The target is a DUF2285 domain-containing protein from Hyphomicrobiales.

Target sequence: MPKQPNSHIANAAPTSSVPTGYDEDRMLTYIRLLDASAEGTDWREVARIVLHIDPEREPERAFRAWATHLARARWMTRKRNELRQLHDEWWG

Starting minibinder sequence: MKSKKSIELALYYLLYLKDRIKKLKKSGKNSKERIKKIYKKMEEVLKDYPEEVRKEFFKYILQ

Predicted structure:
């Protein structure tokens, strides 16, 4: 089965102060993380279903990926508003 | 019910994808397969949302 670029999740999300190509490719993942967070879904299930990391085999990797990508998703919602004022260079 | 944050980010992403399609159509290159993949991404986003939210998204996307 060929691997899709959008299914590859880094062990930690970027910490760049600007959106990256990784973020562009992971926008659907971020949207789903925000929804799971709002629903109160257990982080282990989120890592398994959304990030495709087995939290029982790799608990530290799963938690780090979940926590950093969720934080990045929340940052993306705040940064989106700021980038509109700067002519949306990220979306440009 | 979906969160406001996810709805706002999803709308922004859908508008971004629409703009990519517009730019690809203007490029003059044969971009049919790329455009088809972008429509598939838009469908994946939309199917996570109930019909009433999808109708709101379409108000912005079809302008």
């Amino acid at each position: 089965m060929p691997k899709q670029p959008n299914s590859h999740i880094a062990n930690a999300a970027p910490t760049s102060s600007v959106p990256t190509g990784y973020d562009e490719d992971r926008m659907l993942t971020y949207i789903r993380l925000l929804d799971a967070s709002a629903e109160g879904t257990d982080w282990r299930e989120v890592a398994r279903i959304v990030l495709h990391i087995d939290p029982e085999r790799e608990p530290e990797r799963a938690f780090r990926a979940w926590a950093t990508h969720l934080a990045r998703a929340r940052w993306m919602t705040r940064k989106r508003n700021e980038l509109r004022q700067l002519h949306d260079e990220w979306w440009g | 019910m979906k969160s406001k944050k996810s709805i706002e980010l999803a709308l922004y992403y859908l508008l971004y994808l629409k703009d990519r399609i517009k730019k690809l159509k203007k490029s003059g290159k044969n971009s049919k397969e790329r455009i088809k993949k972008i429509y598939k991404k838009m469908e994946e986003v939309l199917k996570d949302y109930p019909e009433e939210v999808r109708k709101e998204f379409f108000k912005y996307i079809l302008q």

All structures and outcomes here come from computed predictions, not from measurements.

## Mutant 1: Tyr16→Val

In this model, Tyr16→Val appears to leave the binder no better or worse at binding the target. Tyr16, in the binder's first helix, lies against target Glu24 and hydrogen-bonds to it, whereas the shorter valine makes no lasting contact. The tyrosine's interactions therefore seem to add little. The starting design remains the current lead.

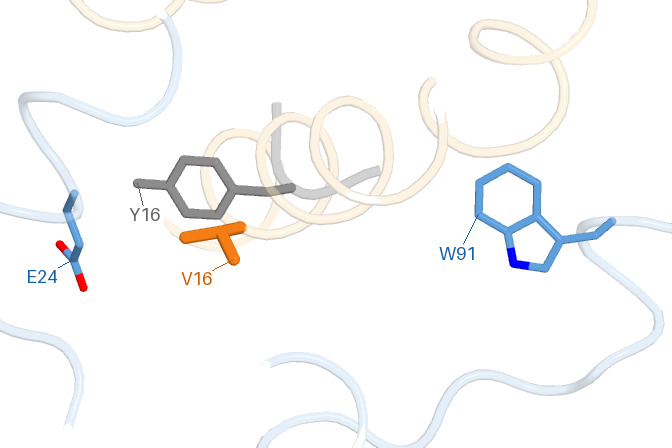
Tyr16→Val is shown with the old side chain in gray, the new one in orange, and target Glu24 and Trp91 in blue. Only one of the repeated predictions is pictured each time, with dashes for its possible hydrogen bonds; the description keeps to bonds found in a majority of the models.

## Mutant 2: Tyr16→Met

For Tyr16→Met, the predicted binding verdict is favorable. Methionine gives up the hydrogen bond but stays against target Glu24, and binder Met1 gains a backbone hydrogen bond to target Glu39. A flexible side chain may fit here more easily than a ring, though the contacts do not settle the cause. Met16 is carried forward.

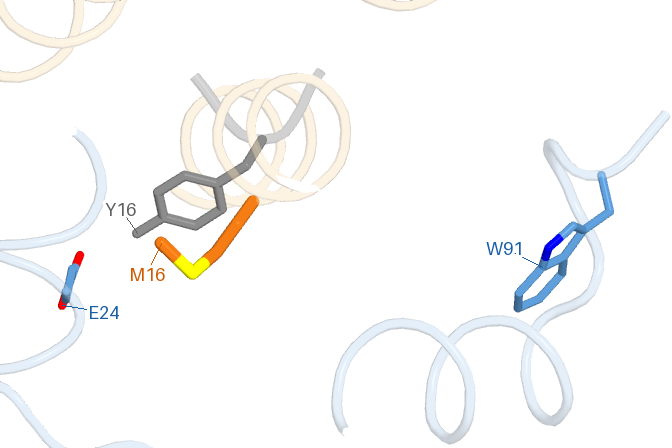
Tyr16→Met is shown with target Glu24 and Trp91.

## Mutant 3: Asp48→Glu

The binder's second helix receives Asp48→Glu, and the computed outcome for binding is an improvement. Both acids form a salt bridge with target Arg32, but glutamate, longer by one methylene, also rests against that arginine and target Leu28. With the charge unchanged, the added reach is the likely benefit. Glu48 joins the current lead.

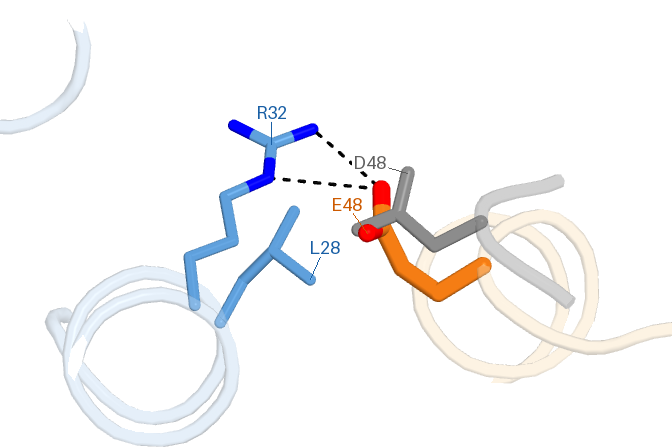
Asp48→Glu is shown with target Leu28 and Arg32.

## Mutant 4: Glu48→Ala

Predicted affinity for Glu48→Ala is severely compromised. Alanine is too short to reach the target, so the contacts with target Leu28 and Arg32 disappear along with the salt bridge. The position appears important, although this swap removes length and charge together and cannot distinguish them. Glu48 stays.

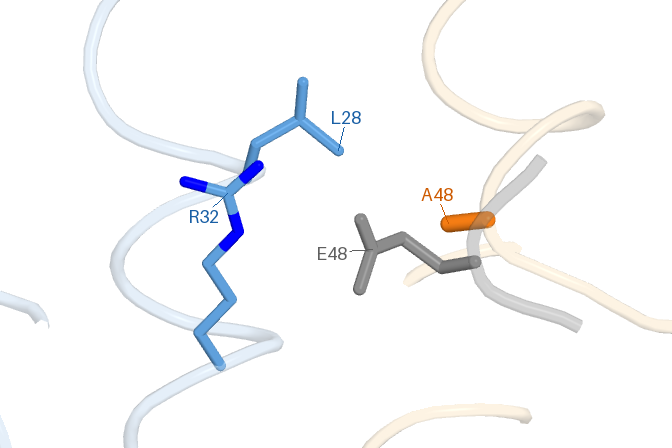
Glu48→Ala is shown with target Leu28 and Arg32.

## Mutant 5: Lys5→Leu

As modelled, Lys5→Leu leaves binding about level with the current lead. In the first helix, Lys5 touches target Thr77, and leucine keeps that contact while adding target Leu34. Elsewhere, binder Lys2 no longer rests on target Asp35, and binder Tyr13 loses a hydrogen bond to the backbone of target Glu24. These losses may offset the new hydrophobic contact, and the swap is not kept.

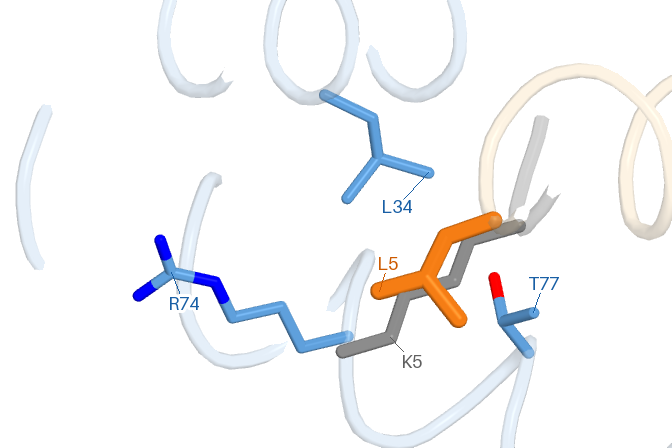
Lys5→Leu is shown with target Leu34, Arg74 and Thr77.

## Mutant 6: Leu17→Phe and Val53→Ile

Taking Leu17→Phe and Val53→Ile together, the predicted verdict is favorable. Leu17, in the first helix, has no persistent target contact, but the larger phenylalanine reaches target Glu24 and Met27. Position 53, in the third helix, stays off the interface with either residue.

Nearby contacts also shift. Binder Leu9 trades target Met27 for Tyr30, while binder Tyr13 settles against target Asp23 and moves its hydrogen bond from the Glu24 backbone to that of Asp23. The new ring is a plausible contributor, but this mutant does not separate the two swaps. Both are carried forward.

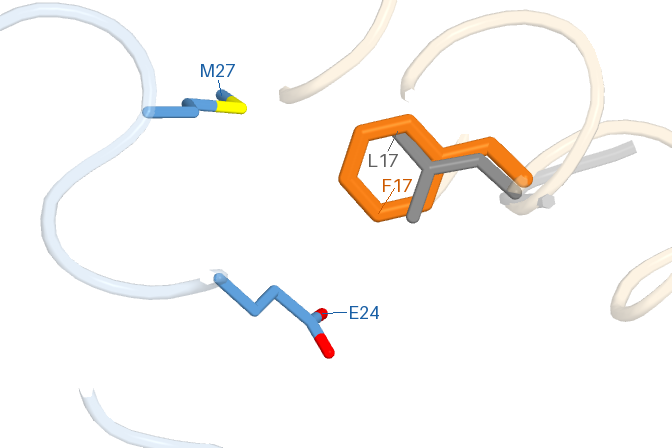
Leu17→Phe is shown with target Glu24 and Met27.

## Mutant 7: Lys5→Glu

The binder receives Lys5→Glu, and predicted binding is essentially unchanged. In the current lead, Lys5 touches target Leu34 and Thr77 and sits near the positive charge of target Arg74. Glutamate removes that like-charge pairing but retains only the Leu34 contact. Either the effects cancel or charge matters little here. Lys5 is retained.

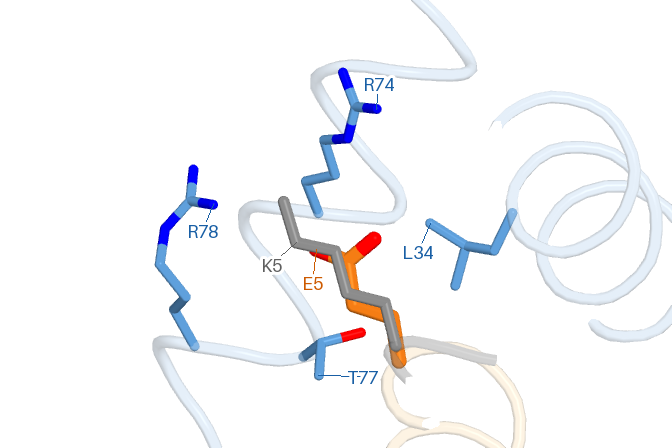
Lys5→Glu is shown with target Leu34, Arg74, Thr77 and Arg78.

## Mutant 8: Tyr13→Asn

Computed affinity for Tyr13→Asn is sharply reduced. From the first helix, Tyr13 lies against target Asp23, Met27 and Met76 and hydrogen-bonds to the Asp23 backbone. Asparagine keeps only the Met27 contact, and a small polar amide probably suits this methionine-lined surface poorly. A new salt bridge between binder Lys41 and target Asp25 does not compensate, and the swap is dropped.

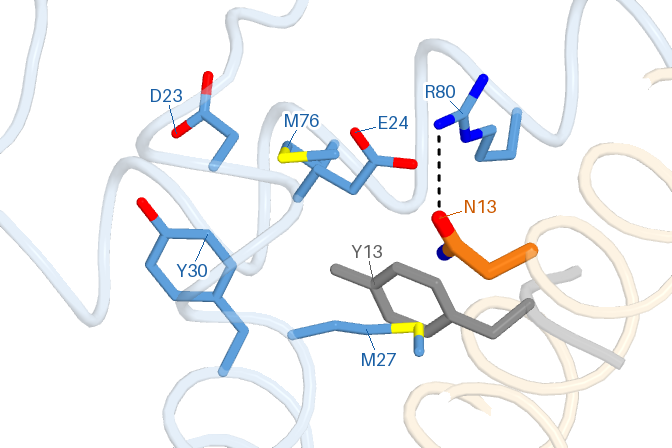
Tyr13→Asn is shown with target residues including Asp23, Met27 and Met76.

## Mutant 9: Glu48→Lys

In this model, Glu48→Lys appears to leave the binder much worse at binding the target. Lysine still reaches target Leu28, but the salt bridge with target Arg32 gives way to two positive charges close together. Repulsion is the likely cause, which suggests that length alone is insufficient here. The current lead keeps Glu48.

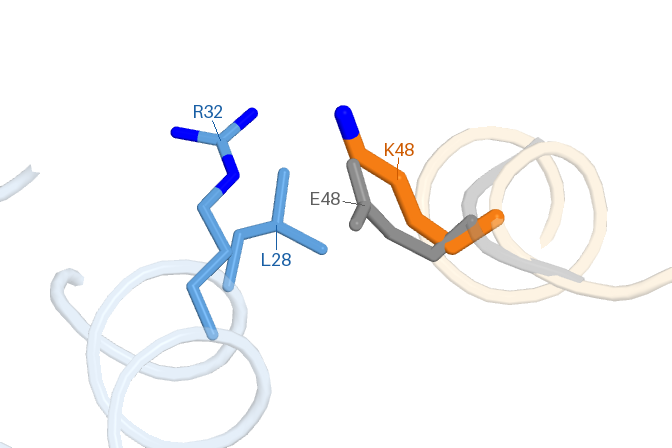
Glu48→Lys is shown with target Leu28 and Arg32.

## Mutant 10: Met1→His and Tyr13→Leu

For Met1→His combined with Tyr13→Leu, the modelled binding verdict is neutral. At the binder's N-terminus, Met1 rests on target Glu39, whereas histidine only grazes target Asp35 and Glu39. Leu13 keeps target Met27 but loses the tyrosine's hydrogen bond and its contacts with target Asp23 and Met76.

Asparagine retains the same contact yet fares far worse, so leucine's hydrophobic bulk may make the difference. A compensating effect of His1 cannot be excluded. Neither swap is kept.

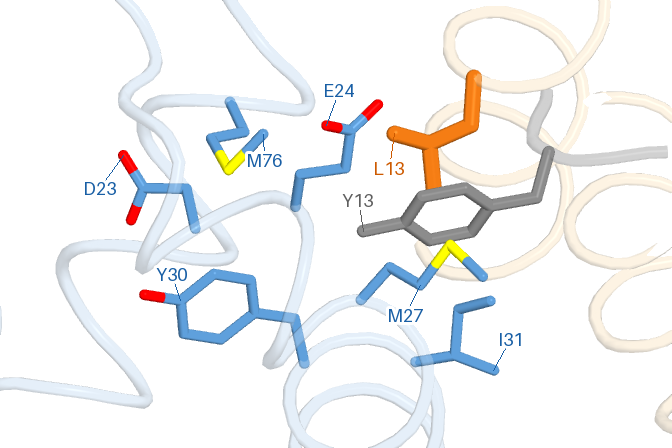
Tyr13→Leu is shown with target residues including Asp23, Met27 and Met76.

## Mutant 11: Tyr12→Phe

The first helix receives Tyr12→Phe, and the expected outcome for binding is an improvement. Tyrosine contacts target Met76 and Arg80, and phenylalanine keeps both while adding target Leu83 and Arg84. Binder Leu15 also gains target Arg84, and binder Met16 leaves target Glu24 for Arg84 and Trp91. Removing the hydroxyl may let the ring, and the helix around it, sit more snugly against the target's C-terminal region. Phe12 joins the current lead.

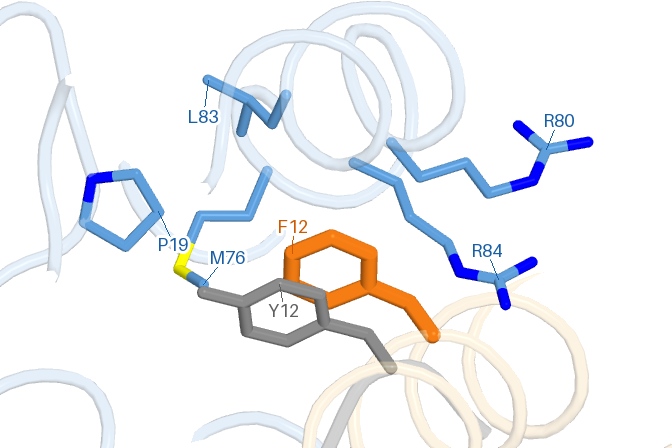
Tyr12→Phe is shown with target Pro19, Met76, Arg80, Leu83 and Arg84.

## Mutant 12: Tyr49→Ile

Predicted affinity for Tyr49→Ile is heavily compromised. Tyr49, in the loop after the second helix, leans on target Ile31, and isoleucine fails to hold that contact. Binder Glu48 now lies near the like-charged target Asp35, and binder Glu8 loses its salt bridge with target Arg80. These wider changes suggest that the tyrosine helps set the binder's orientation. Tyr49 stays.

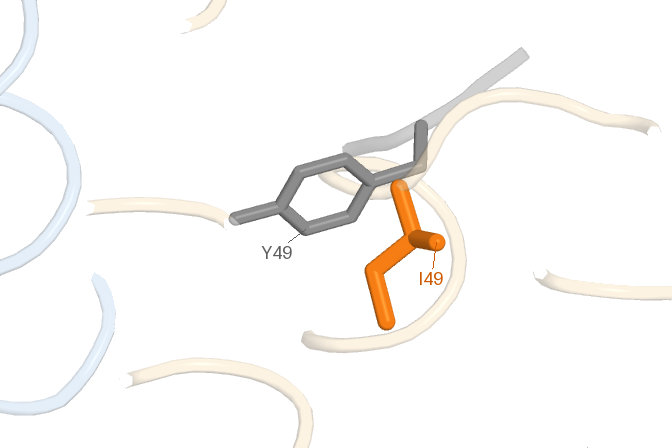
Tyr49→Ile is shown with the old binder overlaid on the new pose and no target residue near enough to draw.

## Mutant 13: Glu48→Gln

As modelled, Glu48→Gln leaves the binder about as good at binding as the current lead. Glutamine loses the salt bridge with target Arg32 but, being similar in length, preserves the contact with target Leu28. Together with the aspartate, alanine and lysine results, this suggests that position 48 needs to reach Leu28 without carrying a positive charge. The swap is not adopted.

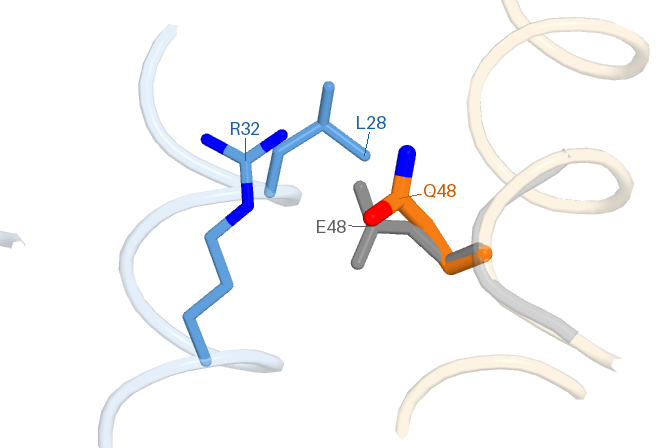
Glu48→Gln is shown with target Leu28 and Arg32.

## Mutant 14: Asp19→Leu

For Asp19→Leu, the computed binding verdict is strongly unfavorable. Asp19, in the first helix, forms a salt bridge with target Arg84. Leucine cannot do so and instead meets target Pro19 and Thr20 in an altered pose. Binder Leu15 also loses target Arg84, and binder Arg20 loses target Trp91, so the charge pair probably anchors this end of the helix. Asp19 is retained.

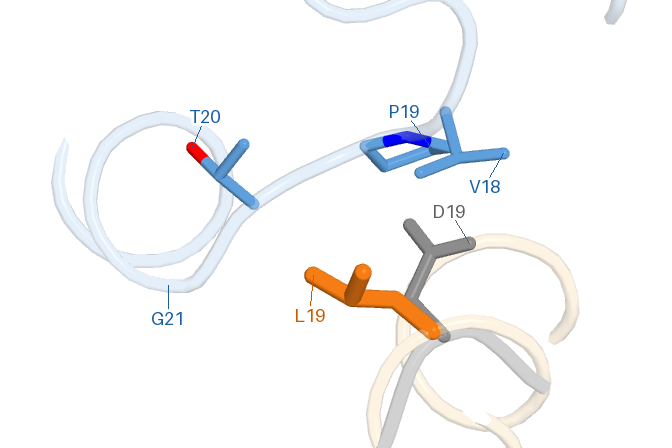
Asp19→Leu is shown with target Val18, Pro19, Thr20 and Gly21, with the old binder overlaid on the new pose.

## Mutant 15: Lys5→Glu and Phe17→Leu

The binder receives Lys5→Glu and Phe17→Leu, and the predicted outcome for binding is a decline. Glu5 keeps target Leu34 and adds Thr77, while Leu17 loses the ring's contacts with target Glu24 and Met27. Binder Leu9 returns from target Tyr30 to Met27, and binder Tyr13 loses its hydrogen bond to target Asp23.

Because Lys5→Glu alone is neutral on an earlier lead, losing Phe17 is the likelier cause, consistent with mutant 6. Neither swap is carried forward.

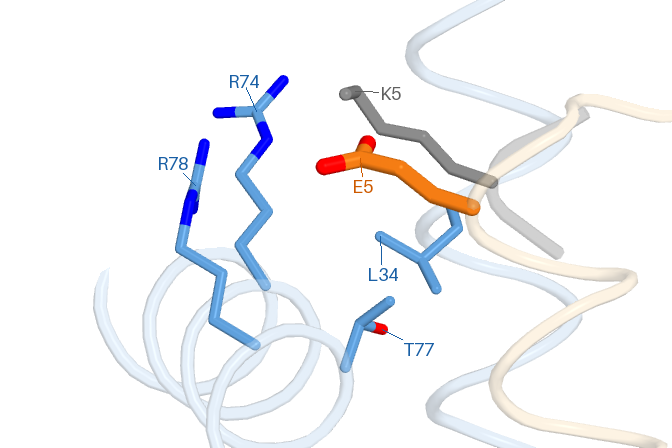
Lys5→Glu is shown with target Leu34, Arg74, Thr77 and Arg78.

## Mutant 16: Leu9→Phe

Modelled affinity for Leu9→Phe is greatly weakened. Leu9, in the first helix, nestles among target Tyr30, Leu34 and Met76. Phenylalanine keeps these and adds target Met27 and Ile31, but its neighbors suffer. Binder Glu8 no longer lies against target Arg80, binder Phe12 loses target Met76, and binder Tyr13 loses its hydrogen bond to target Asp23. The ring is probably too bulky for the helix to seat well, and Leu9 stays.

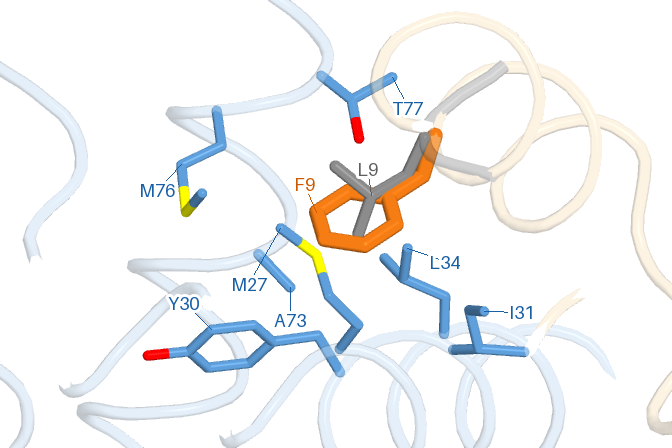
Leu9→Phe is shown with target residues including Met27, Tyr30, Ile31, Leu34 and Met76.

## Mutant 17: Tyr13→Val

In this model, Tyr13→Val appears to leave the binder worse at binding the target. Valine touches target Met27 but loses target Asp23, Met76 and the hydrogen bond. Leucine and asparagine do the same, so these contacts do not explain the differing outcomes. Valine may fall between them because it is nonpolar, unlike asparagine, yet smaller and less suited to a helix than leucine. Tyr13 is retained.

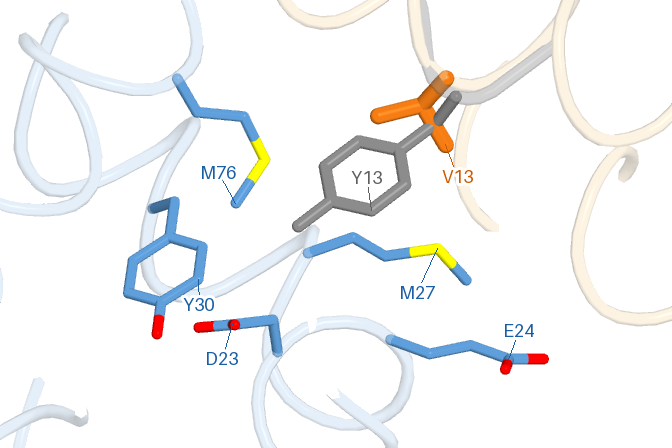
Tyr13→Val is shown with target Asp23, Glu24, Met27, Tyr30 and Met76.

## Final design and target preferences

The best design overall is mutant 11, which carries Tyr12→Phe, Tyr16→Met, Leu17→Phe, Asp48→Glu and Val53→Ile. It is predicted to bind far better than the starting design, and its interface is modelled with confidence.

Final sequence: MKSKKSIELALFYLLMFKDRIKKLKKSGKNSKERIKKIYKKMEEVLKEYPEEIRKEFFKYILQ

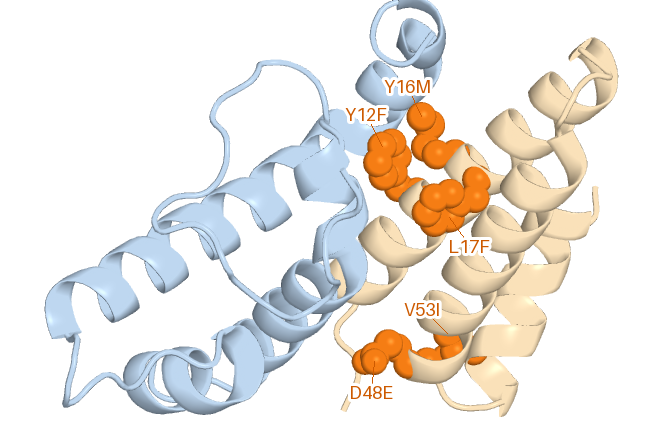
The final complex is shown with the target in pale blue, the binder in pale orange, and side chains that differ from the start as orange spheres.

The predictions favor a binder whose first helix presents a closely fitted hydrophobic face to the target surface around Met27, Tyr30, Leu34, Met76 and Leu83. On that face, they prefer leucine at position 9, phenylalanine at 12, methionine at 16 and, most likely, phenylalanine at 17. Position 13 appears to need substantial hydrophobic bulk, supplied by tyrosine or possibly leucine. Position 5 tolerates positive, negative and nonpolar side chains.

Around this face, the predictions favor binder Asp19 paired with target Arg84, binder Tyr49 against target Ile31, and a glutamate or glutamine at binder position 48 that reaches target Leu28. The binder changes they argue against are a bulky ring at 9, a small side chain at 13 (especially a polar one), a hydrophobic replacement for the acid at 19, a short or positive side chain at 48, and loss of the aromatic ring at 49.